The target was a DUF3806 domain-containing protein from Cyanobacteriota.

Target sequence: MTVANEQITDASSNSGLSNFRITVEGLLELLDLEEEDEYGILRPTEYAFRTAMKLIAEAYDSMGNSFPKCSIGTDDQGSIRLAWQNLNTDCRVRLFCPSNAEDTAYIYHQKNQEYKSEDLISASTLVHWLEWFNQV

Starting nanobody, numbered sequentially along the chain: DVQLVESGGGLVQAGGSLRLSCAASGFEFRAYDMYWGRQAPGKGREWVSIIWAFTGDIAYASSVKGRFTISRDNAKNTLYLQMNNLKPEDTALYYCAKAKGLKPNEVDSWGQGTQVTVSS

Computed backbone of the complex, before any changes:
Amino acid sequence: MTVANEQITDASSNSGLSNFRITVEGLLELLDLEEEDEYGILRPTEYAFRTAMKLIAEAYDSMGNSFPKCSIGTDDQGSIRLAWQNLNTDCRVRLFCPSNAEDTAYIYHQKNQEYKSEDLISASTLVHWLEWFNQV
Amino acid sequence: DVQLVESGGGLVQAGGSLRLSCAASGFEFRAYDMYWGRQAPGKGREWVSIIWAFTGDIAYASSVKGRFTISRDNAKNTLYLQMNNLKPEDTALYYCAKAKGLKPNEVDSWGQGTQVTVSS
């Protein structure tokens, strides 16, 4: 369940908006990477970027102020990886955005020793697990 | 080409300590979750510990929790396993593994391993 903020808030002071802006800026920064390095494709592919951006935008649209802060990375295959973690509650959500349409985005979630991954067909799956992440 | 080269194994008495290293090359080390696993003679492979990419988050098998510590150095492309209070049942071939993606226990590559033998 999303923790709702019922106070009137300025959009610039909204913690979910700030988290969303930081996430979008982080995704855009990946596009400044060199296309390749010695290991492979360093800059995320257009497919990976659009997948991540779409999922994040739709999740923010649904969650608003509850949208949590994440860490963003790329790999040597042109994918995008996003991670949410709370070490105090031992809770994790991770999102894999593949480099091309031959693969499917998926989400990994874990609390304590219980973990599961599932293919992510829509942003509603991501929202579900980020709401769960916020409640723990 | 992905290469994982373990070192630091050896013979040690029960209660002793060893530090294993895994030198990684041929891939973007910082981007991948890394595992230590082990295999005792006549038994299947058993996971020991995982360290997740980006966050540095960590988990251990219950049999080693509190005695073993996994760590990584992204600048040196090296994975470590500090093993303290070793027991004879820890005797095994220890190897590191590179995860394929974010799914747990999906391994892309394994090293050849380093032998750890704990005598009583």

All structures and all shifts in binding described here were computed predictions, and none was checked by experiment.

The first trial made the change F54L in CDR2 of the starting nanobody and gave a large predicted gain. The phenylalanine had rested against G73 and R81 of the target, whereas leucine lay along the strand residues R81, L82 and A83. A smaller, branched hydrophobic side chain probably fitted this surface better than a flat ring. The L54 design became the running best.

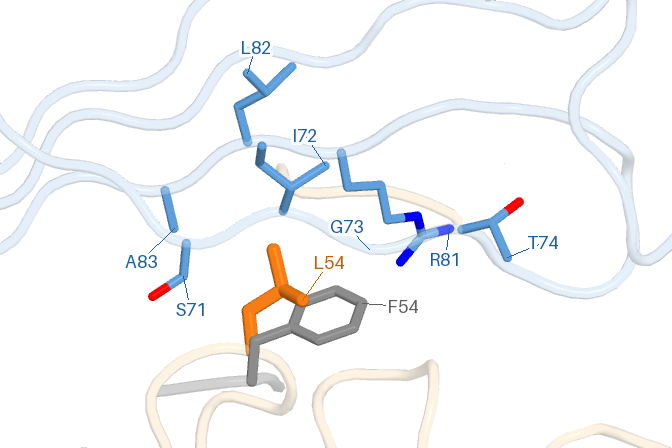
The F54L change is shown with the old side chain in gray, the new one in orange, and target residues including G73, R81, L82 and A83 in blue. Dashes in these pictures mark polar contacts in a single prediction; the text counts only contacts that most of the models share.

G101S, in CDR3, was strongly disfavored by the calculation. The glycine had only grazed the target's R81 and Y106, yet with serine no reliable complex could be modelled. Glycine takes up little room and allows backbone angles that other residues resist, so either property may have mattered here. G101 was kept.

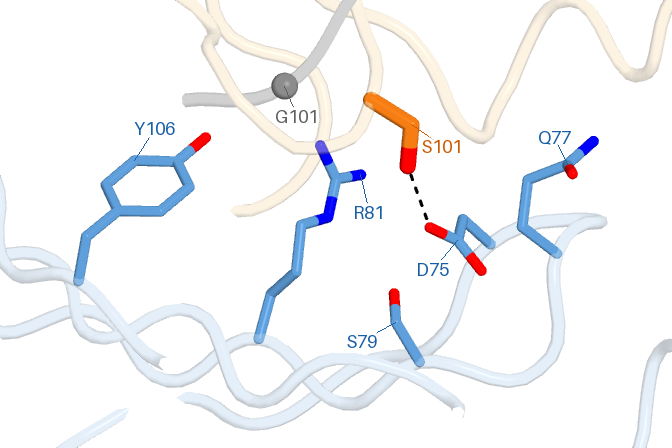
G101S is shown near target residues D75, Q77, S79, R81 and Y106.

The next trial, F27I in CDR1, produced a large predicted loss. Both side chains made only marginal contact with the target's Y39 and D76, so the contacts did not explain the result. The aromatic ring may have supported the shape of CDR1 in a way that isoleucine could not.

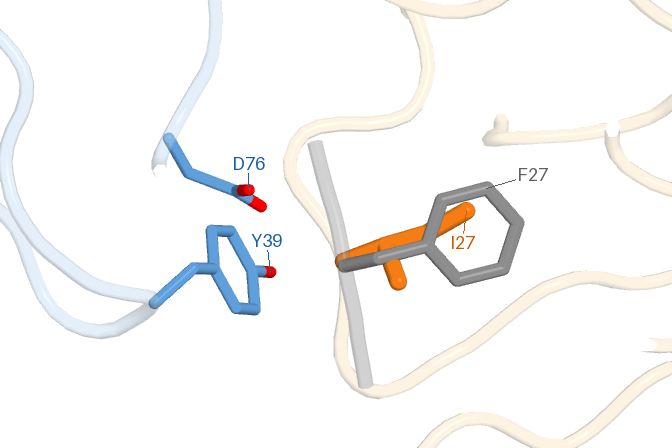
F27I is shown beside target residues Y39 and D76.

Placing tyrosine in CDR3 with G101Y was predicted to be severely damaging. Where glycine had sat lightly beside the target's R81 and Y106, the variant had no dependable binding arrangement. Since a small serine and a bulky tyrosine both fared badly, the position probably needed the absence of a side chain, whether for space or for backbone freedom.

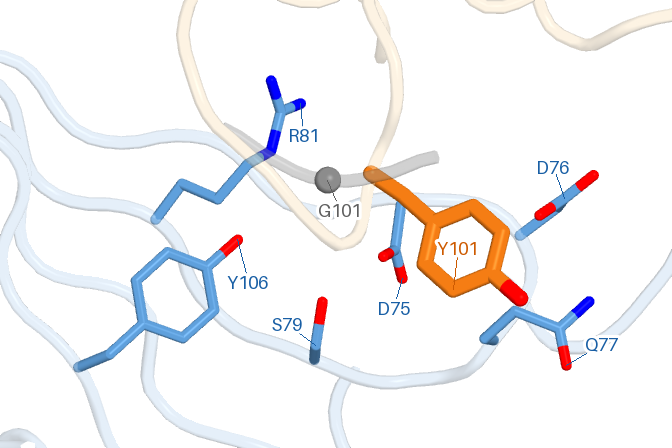
G101Y is shown with target residues D75, D76, Q77, S79, R81 and Y106.

D33E lengthened an acidic CDR1 side chain by one methylene group and gave a predicted loss. Aspartate had formed a salt bridge with the target's R94, while glutamate paired with the target's R81 instead. With the charge unchanged, the result suggested that the placement of the carboxylate mattered, and the running best retained D33.

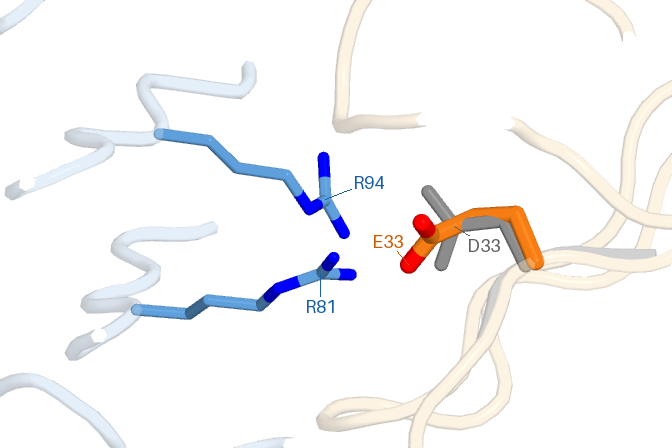
D33E is shown with the target arginines R81 and R94.

The calculation strongly disfavored the paired CDR1 changes F27E and Y32G. Binder Y32 had packed against the target's D75, D76 and R81 and hydrogen-bonded to D76, while binder F27 had been at the fringe of the interface. The variant could not be placed with confidence. Removing the tyrosine, losing the ring at position 27 and adding an acid near an acidic loop were all plausible causes, and the trial could not separate them.

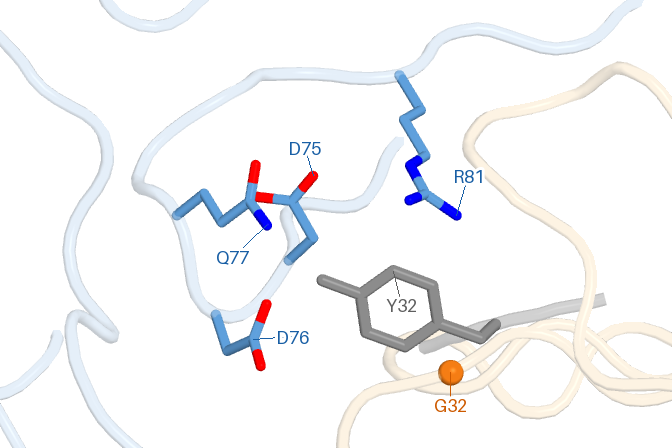
Y32G, one change of the pair, is shown with target residues D75, D76, Q77 and R81.

P104W, in CDR3, led to a large predicted loss. Proline had nestled against the target's Y108 and Y115, and no trustworthy complex emerged with tryptophan. A proline ring both restrains a loop and packs well against aromatic faces, so the much larger indole may have disturbed the shape of the loop as well as its fit.

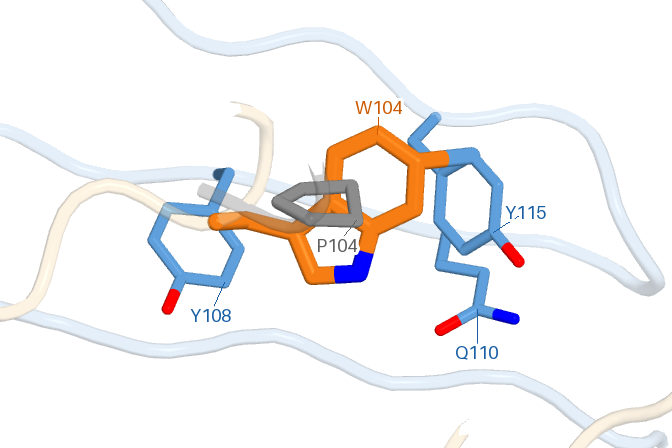
P104W is shown with target residues Y108, Q110 and Y115.

Back in CDR2, L54Y was predicted to be highly damaging. Leucine had covered the target's R81, L82 and A83, but the tyrosine variant yielded no convincing bound structure. Together with the first trial, this suggested that the patch suited a compact aliphatic side chain better than an aromatic one. L54 stayed.

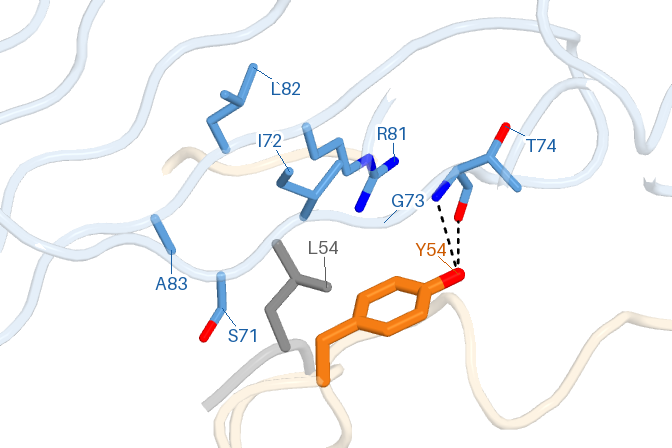
L54Y is shown against target residues S71 to T74 and R81 to A83.

A large predicted loss followed D57L, also in CDR2. In the running best, the aspartate lay against the target's Q85 and R92 and formed salt bridges with R92 and R94. The leucine variant had no reliably modelled position on the target. Leucine is similar in shape but uncharged, so it probably left those arginines without a useful partner.

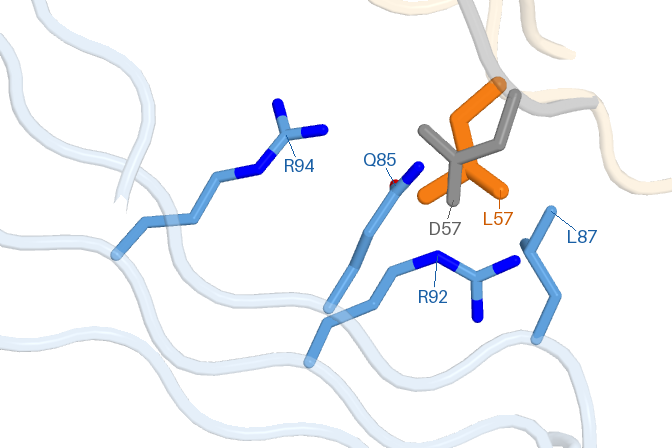
The D57L variant is laid onto the earlier design's pose, with target residues Q85, L87, R92 and R94.

L102I exchanged a CDR3 residue for its isomer and was heavily disfavored by the calculation. Leucine had fitted among the target's R81, R94, L95, F96 and Y106, with its backbone hydrogen-bonded to Y106. With isoleucine, the binding arrangement became uncertain. Moving the branch point closer to the backbone may have spoiled a close fit or altered the loop, even though size and hydrophobicity were preserved.

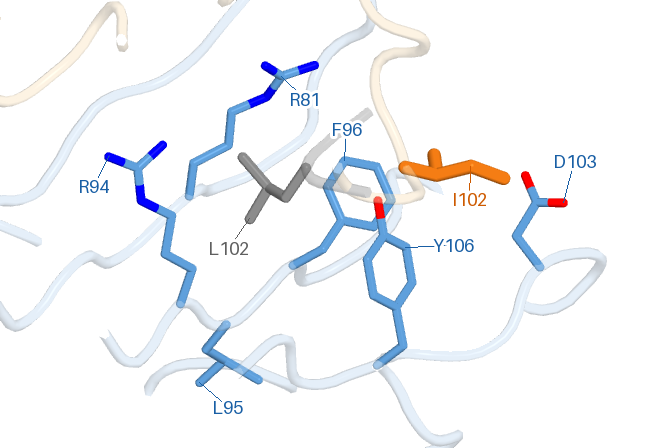
The L102I variant is laid onto the earlier design's pose, with target residues including R81, R94, L95, F96 and Y106.

E28R reversed a charge in CDR1 and was predicted to be advantageous. Glutamate had sat close to the like-charged D37 of the target, and arginine formed a salt bridge with it. The new residue kept the packing against target Y39 and D76 and the backbone hydrogen bond to D76. It also reached the target's L42 and hydrogen-bonded to the backbone of I41 and D75. A long, positive hydrogen-bond donor appeared well suited to these acidic loops, and R28 joined L54 in the running best.

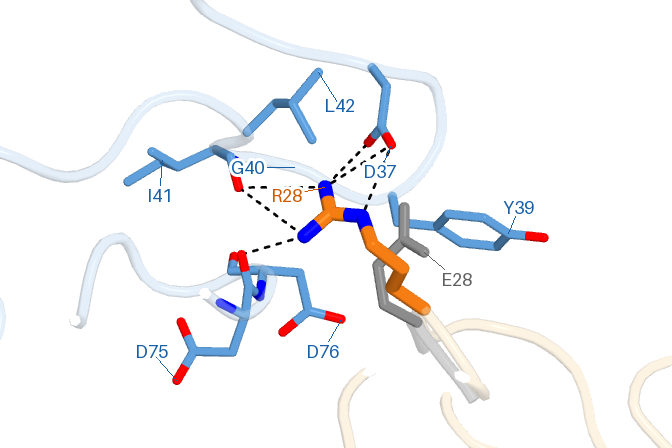
E28R is shown with target residues including D37, Y39, I41, L42, D75 and D76.

K103D, a charge reversal in CDR3, resulted in a predicted loss. Lysine had lain against the target's Y106 and S117, whereas aspartate met Y108. Elsewhere, binder N105 gained packing against target Y115 as binder P104 lost it, and binder A31 lost its backbone hydrogen bond to target R81. The short acid seemed unable to replace lysine's reach, with effects spreading beyond its own position.

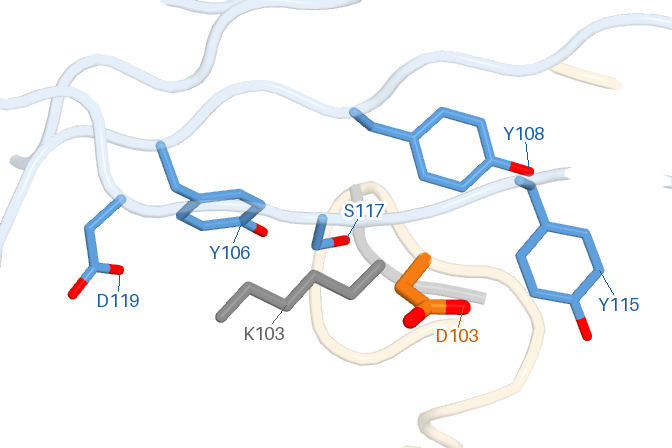
K103D is shown with target residues Y106, Y108, Y115, S117 and D119.

The CDR2 change W52E was disfavored by the calculation. Tryptophan had packed against the target's R92 and R94, and glutamate formed salt bridges with both, while binder T55 lost a hydrogen bond to R94. The new charge pairs apparently did not repay the loss of a broad aromatic face, perhaps because binder D33 and D57 already supplied negative charge there.

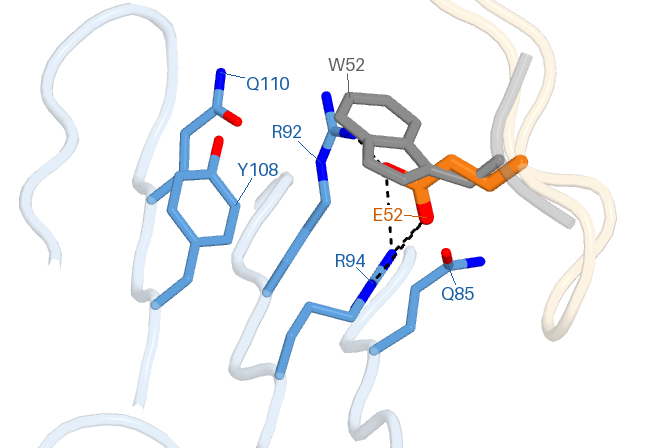
W52E is shown with target residues Q85, R92, R94, Y108 and Q110.

Removing a CDR3 side chain with K103G was predicted to be damaging. Lysine's contacts with the target's Y106 and S117 gave way to a faint touch on Y108, and the backbone hydrogen bond from binder A31 to target R81 again disappeared. Binder W52 and L102 gained packing against target Y108, and the backbone of binder Y60 bonded to target Q113, but these did not compensate. Both replacements at position 103 pointed to a role for the long lysine side chain in seating the binder.

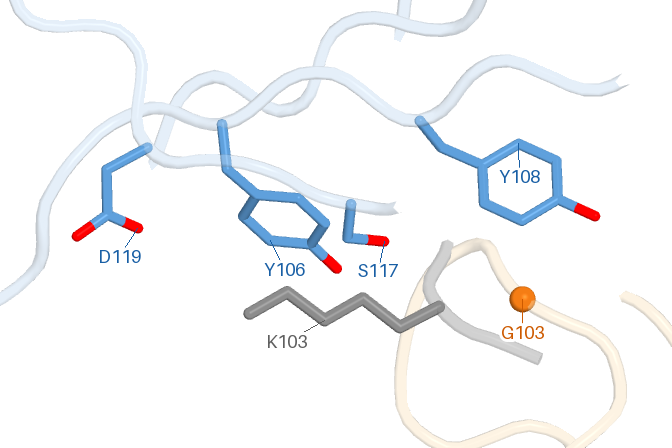
K103G is shown with target residues Y106, Y108, S117 and D119.

D57T, in CDR2, brought a predicted loss. Aspartate had by then been touching the target's Q85 and L87 and pairing with R92 and R94. Threonine kept the contact with Q85 and hydrogen-bonded to it, but the salt bridges vanished, as did the hydrogen bond from binder T55 to target R94. As with leucine, the missing negative charge was the likeliest cause.

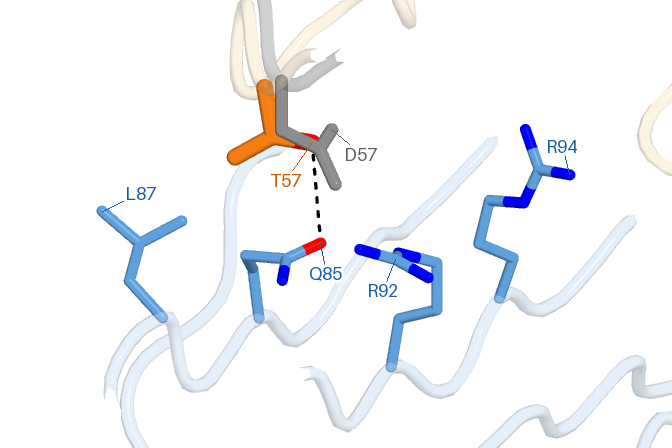
D57T is shown with target residues Q85, L87, R92 and R94.

W52Y in CDR2 and N105D in CDR3, made together, were favored by the calculation. Tyrosine preserved the aromatic packing against the target's R92 and R94 and added a hydrogen bond to Q110. Aspartate settled against target Y115, which asparagine had only brushed in the running best. The predicted gain came although target R94 lost its hydrogen bond with binder T55 and its salt bridge with binder D57. Neither change was tried alone, so neither could take the credit, and both were carried into the running best.

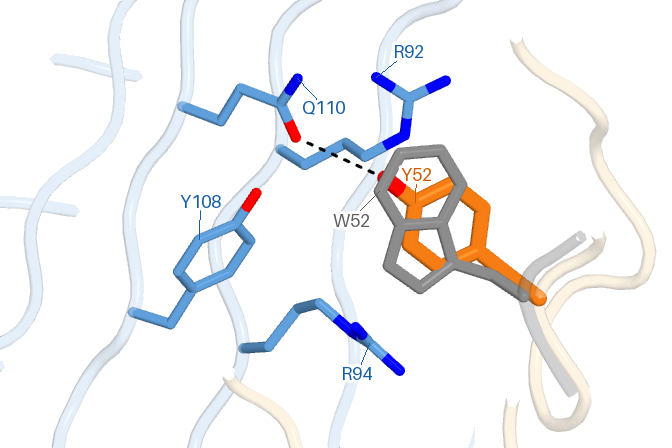
W52Y, one change of the pair, is shown with target residues R92, R94, Y108 and Q110.

F27Y, in CDR1, was predicted to be tolerated, with essentially no gain or loss. Like phenylalanine, tyrosine scarcely reached the target's Y39 and D76. Set beside F27I, this supported the inference that an aromatic ring here served the nanobody's own structure. The running best kept F27.

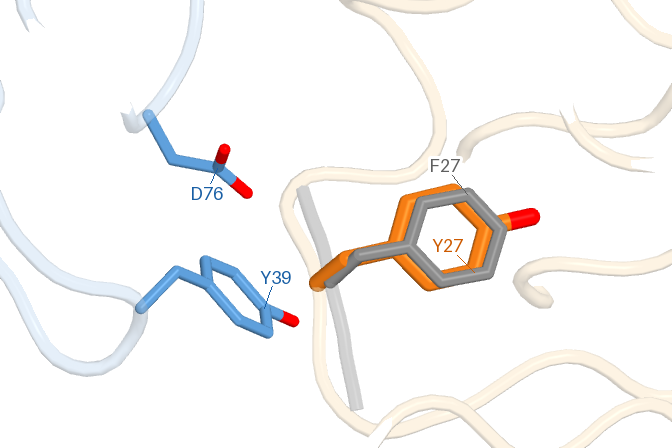
F27Y is shown beside target residues Y39 and D76.

The best design in the series combined E28R, W52Y, F54L and N105D. It had a confidently modelled interface and showed a large predicted gain over the start.

Its sequence was: DVQLVESGGGLVQAGGSLRLSCAASGFRFRAYDMYWGRQAPGKGREWVSIIYALTGDIAYASSVKGRFTISRDNAKNTLYLQMNNLKPEDTALYYCAKAKGLKPDEVDSWGQGTQVTVSS

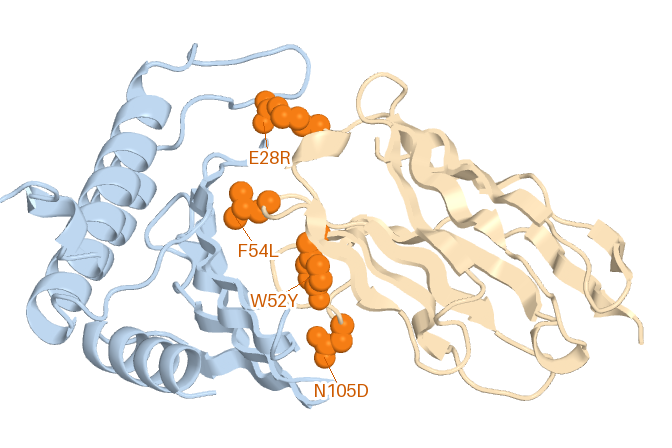
The whole final complex is shown with the target in pale blue, the binder in pale orange, and the side chains that differ from the start as orange spheres.

Overall, the predictions favored a binder that matched two oppositely charged regions of the target. At the acidic loops around target D37, D75 and D76, they preferred a long, basic residue at binder position 28, with binder A31 and Y32 adding packing and hydrogen bonds. At the basic patch of target R92 and R94, they preferred aspartates at binder positions 33 and 57 and an aromatic ring at 52. Tyrosine was favored there in combination with D105 in CDR3.

The rest of the modelled interface appeared to depend on shape. The calculations favored leucine at binder position 54, against target R81 to A83, and leucine at 102, among target R81, R94 to F96 and Y106. Around that CDR3 leucine they favored glycine at 101, lysine at 103 against target Y106 and S117, and proline at 104 against target Y108 and Y115. An aromatic residue was preferred at binder position 27, although it hardly met the target.

On the binder, the predictions argued against aromatic rings at 54, added side chains at 101, tryptophan at 104, neutral residues at 57, shortening the lysine at 103, and acids at 28 or 52. Even the conservative changes D33E and L102I were disfavored, so chemical similarity was an unreliable guide at these positions.